Side-chain swaps in a minibinder against a Metschnikowia tRNA ligase kinase domain

The site posed a problem of mixed chemistry: nonpolar side chains lay among lysines, arginines, asparagines and an aspartate, so a binder had to cover greasy surface while accommodating polar groups close by. The target was a tRNA ligase kinase domain-containing protein from Metschnikowia, and the binder was a helical protein of 73 residues.

Target sequence: MTKILFVPISIVGCGKSTVFRTLRLLYPGLVHIENDRSESKAAFYGEIASALSDPSVDAVLLDRNNHLHMHRKDIVENFKGENVTLVALLFVPKGTLAQQMRGHVLGRIALRGDNHPQVKSKSDFGKAKMIVNSFVRNFAPYDAEDPVDGQFDYVVEMDGSRESSEENVRRIVRFCNGVGLPGGVSVPERSAAETRQELLRSLAYKVDE

Starting binder: PPDPPLDPDDYAVLRFFNSLLREAAAANGEDPDSGAPASPEVQRAARRRFKEQFGADALDLIEYLRARRREQQ

The predicted pose of the binder on its target:
């Protein structure tokens, strides 16, 4: 049985970390590796490689935007192999322009419910806007015709809107159960109340703590 | 294919990061106006502060934009 590596293709603020944190809390065999917690890119990739080699791990949730083709090239070069199933999670869905996501992203940042690092003042929101605009302009969408992007084994469409995080959790669980985890293990379905409870805890979580 | 030219939002991001470098240099007893490259200590401090405000993925954007600016000069 191959392990699954979930690779987001996203811009900032699409809720990927909230979704991944919720999954980690609900399902111990799904391991969340965060770029935000790593000392360097090499350490980040080293943690992912270690998790993929750990017999207790069923899937790895790679928490980075991977918004450029070069980022996805690095992932394919480091991790594609017969023992790893690469799954792209499109937080900017096919046919959706990154600029269409801007309002959702900025709304999430303004409400501070997305676990972003602390913002010192309202002037910091203006800086967040310029960062979001730069991400949107520089975003490289998933392209199945691209020689690197085409090497992903599966593509799962997500929703970057704030209201969709619970459904995005369910999308990932359904994917895991559809393709099968190592050893034939199923990911247990959780009630909507359990999922919502953990989602609320994930939204309150701060990276520095 | 060649990357698109940097635009005003890209430059605003770079200017903000430069302001963090200048603050870190002053805090580390270094002259921000010397013209010398920021020391590794100053670079790390500025990166940490930027990461604390906007996350590690925003540093990926900074690294990309700095490389792009160098290519255009």
């Amino acid at each position: 049985m191959t392990k699954i590596l979930f690779v987001p293709i996203s811009i900032v603020g699409c809720g990927k970390s909230t979704v991944f944190r919720t999954l980690r809390l609900l399902y111990p065999g799904l391991v969340h590796i965060e770029n935000d917690r790593s000392e360097s890119k090499a350490a980040f990739y080293g943690e992912i490689a270690s998790a993929l080699s750990d017999p207790s791990v069923d899937a790895v949730l790679l928490d980075r935007n991977n918004h450029l083709h070069m980022h996805r090239k690095d992932i394919v070069e480091n991790f594609k192999g017969e023992n790893v199933t690469l799954v792209a999670l499109l937080f900017v869905p096919k046919g959706t322009l990154a600029q269409q996501m801007r309002g959702h992203v900025l709304g999430r940042i303004a409400l501070r419910g997305d676990n972003h690092p602390q913002v010192k003042s309202k002037s910091d929101f203006g800086k967040a806007k310029m960062i979001v605009n730069s991400f949107v302009r520089n975003f490289a969408p998933y392209d199945a015709e691209d020689p690197v992007d085409g090497q992903f084994d599966y593509v799962v469409e997500m929703d970057g809107s704030r209201e969709s995080s619970e459904e995005n959790v369910r999308r990932i669980v359904r994917f895991c159960n559809g393709v099968g985890l190592p050893g034939g293990v199923s990911v247990p379905e959780r009630s909507a109340a359990e999922t919502r409870q953990e989602l609320l805890r994930s939204l309150a979580y701060k990276v520095d703590e | 294919p060649p990357d698109p030219p940097l635009d005003p939002d890209d430059y605003a991001v770079l200017r903000f990061f430069n302001s963090l470098l200048r603050e870190a240099a002053a805090a580390n007893g270094e002259d921000p106006d010397s013209g010398a490259p920021a020391s590794p200590e100053v670079q790390r401090a500025a990166r940490r502060r930027f990461k604390e405000q906007f996350g590690a993925d925003a540093l990926d954007l900074i690294e990309y934009l700095r490389a792009r600016r160098r290519e255009q000069q």

All structures and binding outcomes described here were predicted by computation, and none was measured. Each mutant was built on and compared with the working design, meaning the best binder up to that point.

A58Y + E63Q was predicted to be strongly deleterious. In binder helix 3, A58 had grazed target F135, and E63 had formed a salt bridge with target K41. The mutant gave no reliable pose. Crowding by the tyrosine and loss of the charge pair were both plausible causes.

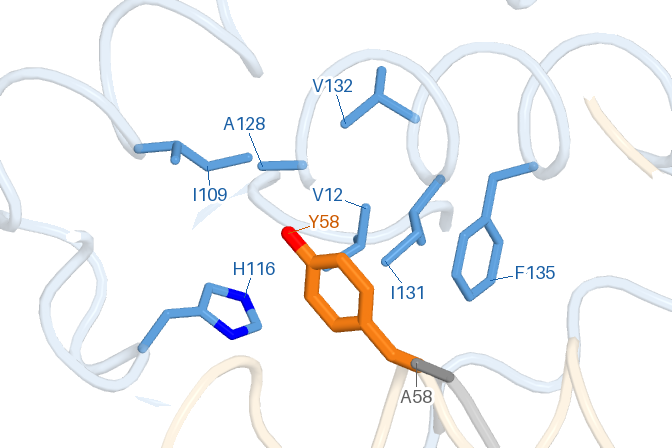
A58Y near target I131, V132 and F135, with the old side chain gray, the new one orange and target residues blue. Here and below, any dashes link polar atoms that lie close in one sampled model; the text follows the consensus of the predictions, so the two can differ.

K51I + A56V was predicted to be harmful. K51, in binder helix 2, had hydrogen-bonded to the backbone of target D36 and S38, whereas isoleucine only brushed D36. In helix 3, valine kept alanine's packing against target D36 but lost the backbone hydrogen bond to it and the contact with target N35. The binder shifted, and its D57 traded a hydrogen bond to target N35 for one to S17, among other rearrangements. Either swap could have been responsible.

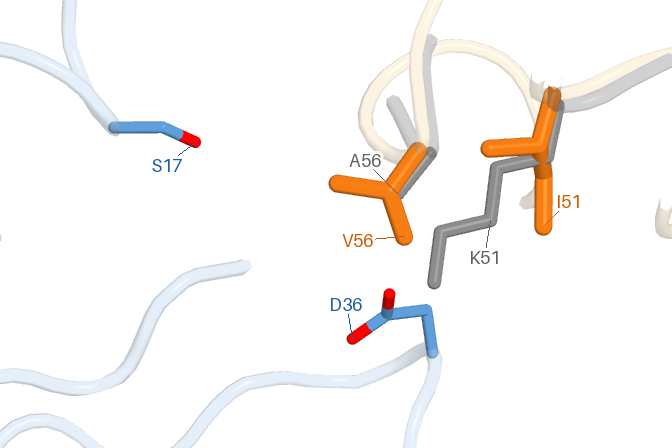
K51I + A56V beside target S17 and D36, with the old binder laid onto the new pose.

The prediction for L65Y was that it would be very harmful. This helix 3 leucine had made only glancing contact with target S134 and N138, yet with tyrosine the binder could not be placed with confidence. There may have been too little room for the ring.

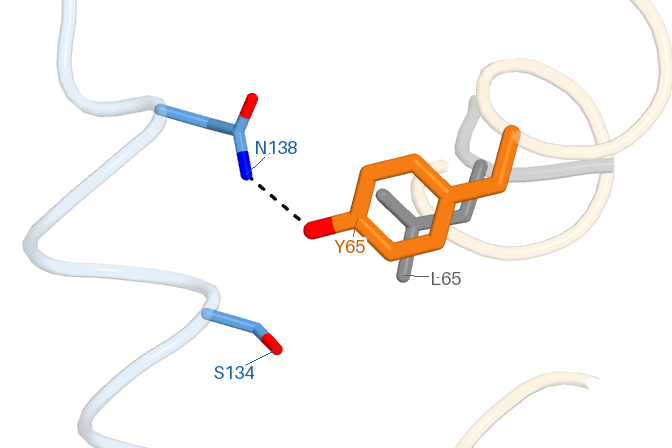
L65Y with target S134 and N138.

F16H was predicted to be beneficial and entered the working design. Histidine, in binder helix 1, lay against target K127 and M130 just as phenylalanine had. Elsewhere, binder D10 lost its salt bridge to target R137, and binder F54 lost contact with target A128. A smaller, more polar ring may have suited a spot beside a lysine, but the contacts did not explain the gain.

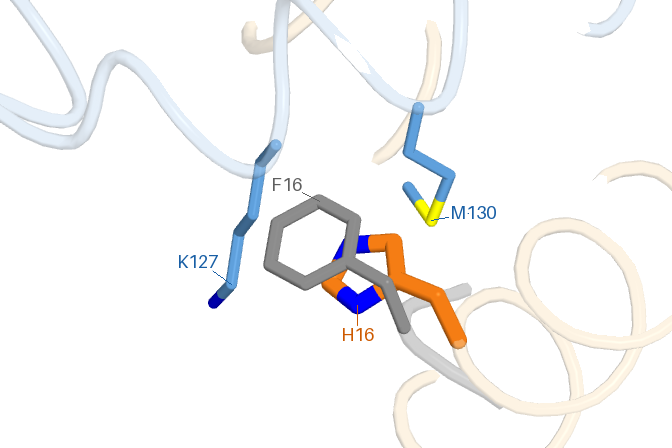
F16H with target K127 and M130.

P4R + Q53E was predicted to be helpful, and both swaps were carried forward. In binder helix 2, Q53 had scarcely reached target Q118, while glutamate formed a salt bridge with target K127. In the N-terminal loop, proline's faint contact with target R137 gave way to an arginine that packed against it and hydrogen-bonded to its backbone, despite their like charges. Either new interaction could have supplied the benefit.

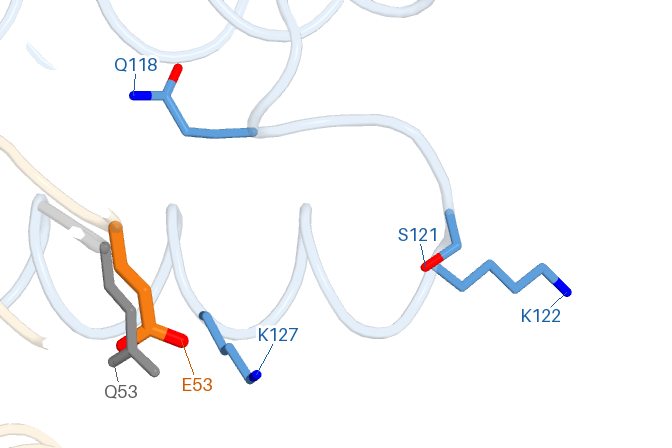
Q53E with target Q118, S121, K122 and K127.

D7E + K51F was predicted to be deleterious. Binder loop residue 7 still touched target R137 but lost its salt bridge, although the charge was unchanged. Phenylalanine at binder position 51 kept the packing on target D36 but had no donor for the backbone of target S38. Each swap thus removed a polar interaction, and their costs could not be separated.

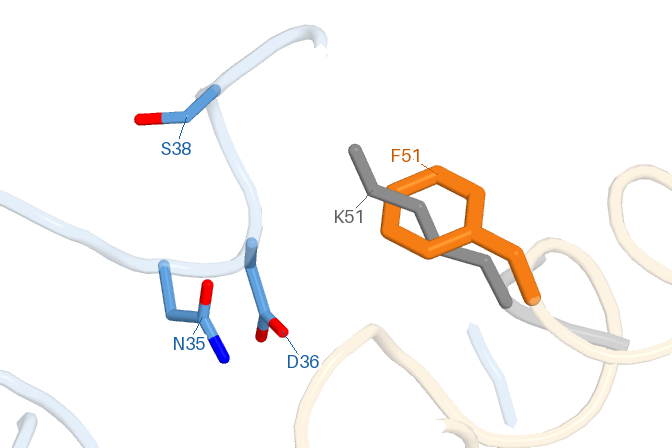
K51F with target N35, D36 and S38.

P37D was predicted to be neutral and was not kept. Neither proline nor aspartate at this binder loop position made lasting contact with the target.

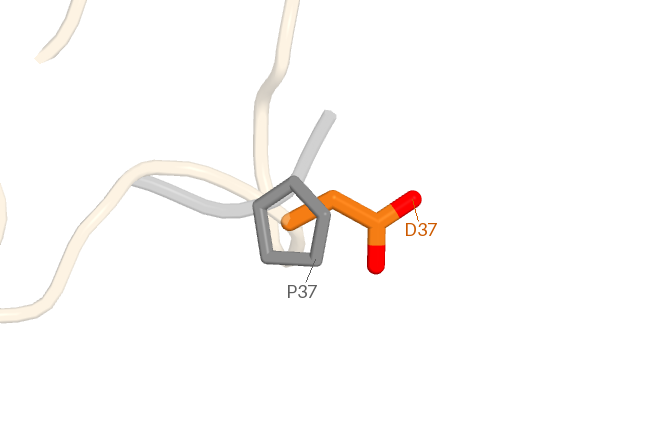
P37D, with no target residue near enough to draw.

On its own, K51V was predicted to be harmful. The short valine lost both the packing against target D36 and the hydrogen bond to the backbone of target S38. Together with the isoleucine and phenylalanine mutants, this suggested that the position needed lysine's reach and its hydrogen-bonding tip.

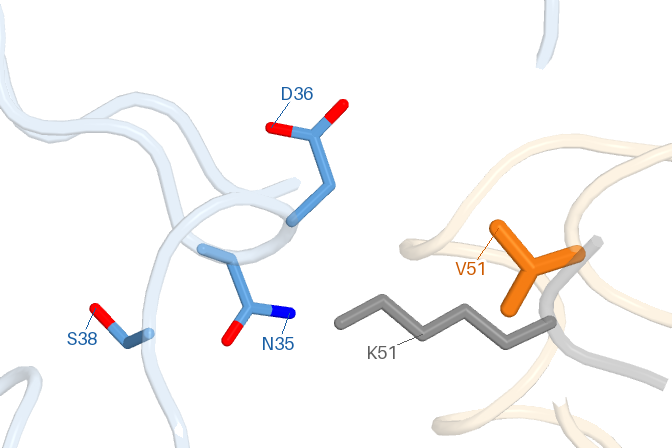
K51V with target N35, D36 and S38.

For L65S + R68A, the predicted effect was deleterious. In binder helix 3, L65 had skimmed target S134 and N138, and R68 had skimmed N138. The smaller replacements made no steady contact, and binder D10 lost its hydrogen bond to target N138. One or both original side chains may have supported this edge of the interface.

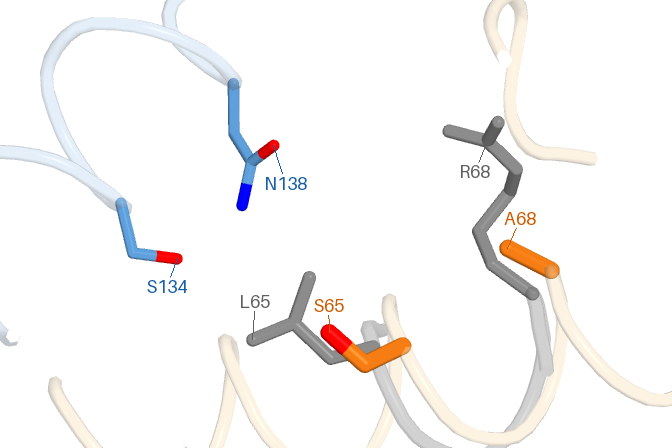
L65S + R68A with target S134 and N138.

D10E + D57E was predicted to be harmful. In binder helix 1, E10 kept the hydrogen bond to target N138 but lost the one to S134. In helix 3, E57 retained the salt bridge to target K16 but gave up hydrogen bonds to target N35 and the N65 backbone, along with packing on R64. Binder D7 also stopped packing against target R137. Preserving charge evidently did not preserve fit at one or both positions.

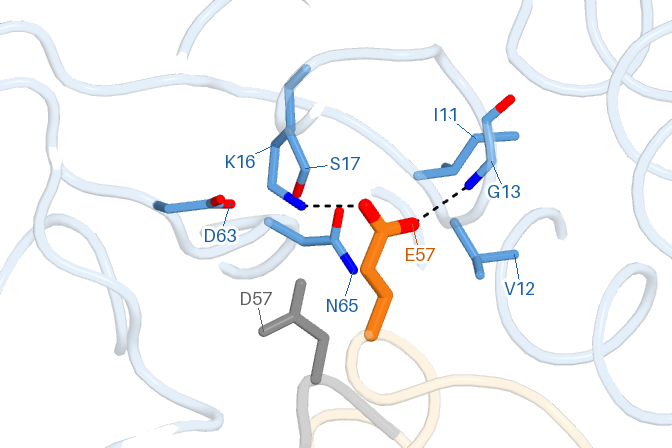
D57E among target residues including K16, S17, D63 and N65.

L61V was predicted to be severely deleterious. From binder helix 3, leucine had rested against target I131, S134 and F135, while valine reached only F135. The shorter, beta-branched side chain probably left this largely nonpolar patch underfilled.

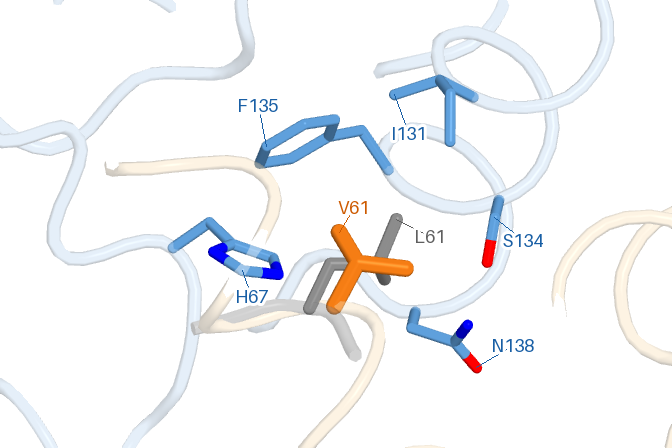
L61V with target H67, I131, S134, F135 and N138.

R4L + D9E was predicted to be harmless but no improvement, so the working design stood. Leucine in the binder loop still packed against target R137, shedding both the backbone hydrogen bond and the nearby like charge. In helix 1, E9 touched target N133 without aspartate's hydrogen bond, and binder P1 gained contact with target A140. The gains and losses may have cancelled.

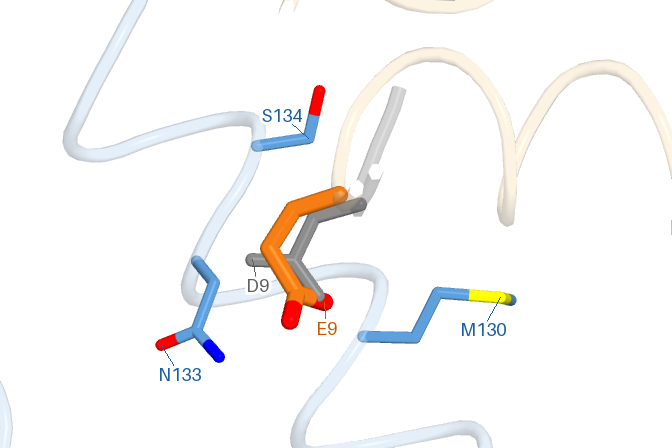
D9E with target M130, N133 and S134.

L61Q was predicted to be highly deleterious. Glutamine replaced leucine's packing on target I131, S134 and F135 with hydrogen bonds to target H67 and S134. These apparently could not repay the lost nonpolar contact and the cost of stripping water from an amide. With the valine result, this pointed to a need for both length and hydrophobicity.

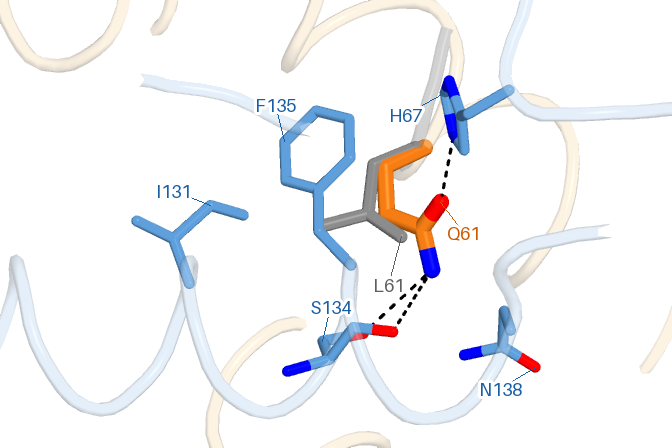
L61Q with target H67, I131, S134, F135 and N138.

D10E + I62L was predicted to be beneficial, and the pair was adopted. Binder E10 kept the hydrogen bond to target N138 and packed against S134 instead of bonding to it. Binder position 62, in helix 3, had no steady target contact before or after. Binder D9 and A58 gained packing on target M130 and I131, respectively, while binder D7 and D60 lost packing on target R137 and H71. Leucine may have changed how helix 3 settled, but neither swap was tested alone. D10E was at least tolerable here, which cast suspicion on D57E in the earlier pair.

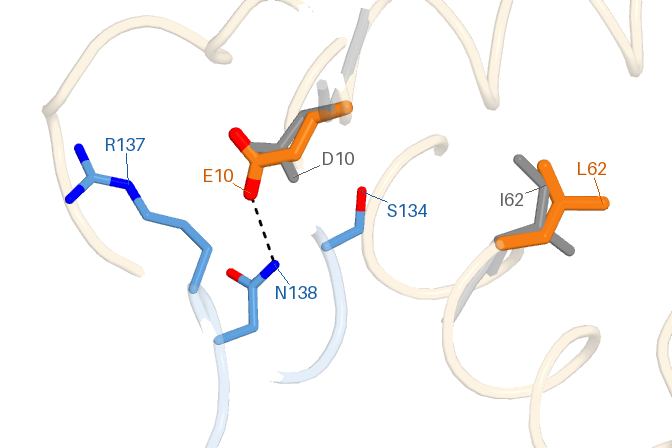
D10E + I62L with target S134, R137 and N138.

A56G was predicted to be neutral, leaving the working design unchanged. Glycine, in binder helix 3, gave up alanine's packing against target N35 and D36 but kept the hydrogen bond from its own backbone to D36. The methyl group therefore seemed to contribute little, and the backbone bond, which the earlier mutant with valine here had lost, may have mattered more.

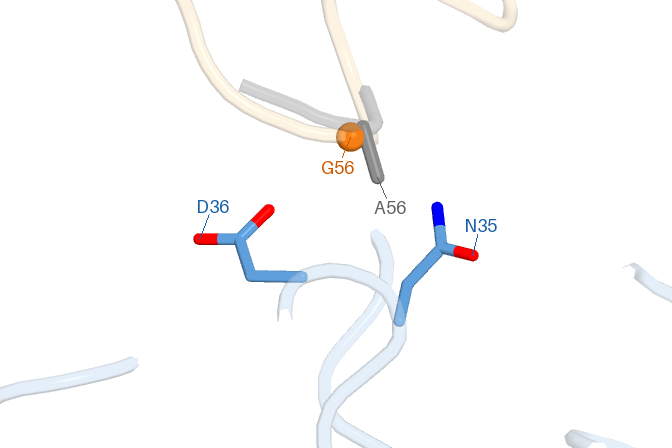
A56G with target N35 and D36.

The best design overall carried P4R + D10E + F16H + Q53E + I62L. It was predicted to be far better than the starting binder, and its interface was modelled with confidence.

Final binder: PPDRPLDPDEYAVLRHFNSLLREAAAANGEDPDSGAPASPEVQRAARRRFKEEFGADALDLLEYLRARRREQQ

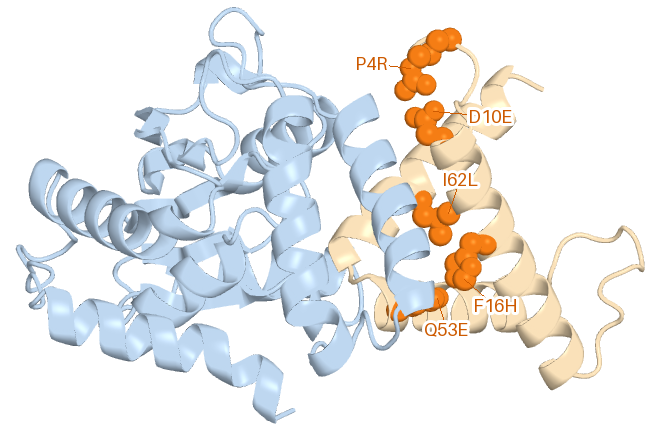
The final complex, with the target pale blue, the binder pale orange and the side chains that differ from the start as orange spheres.

The predictions favored a nonpolar anchor surrounded by well-placed polar groups. The clearest preferences were for leucine at binder position 61, against target S134 and F135, and lysine at 51, reaching target D36 and the S38 backbone. Histidine was preferred to phenylalanine at binder position 16, beside target K127 and M130. Paired swaps gave less certain support to binder D57 facing target K16 and N65, binder E53 facing target K127, and binder E10 facing target N138 when accompanied by binder L62. Binder V13, F54, D60 and Y64 also lined the interface but were never varied, while positions 4, 9 and 37 tolerated the changes tried, and 56 accepted glycine. The predictions argued against a shorter or polar side chain at binder position 61, a nonpolar one at 51, and tyrosine at 65 or, less certainly, at 58.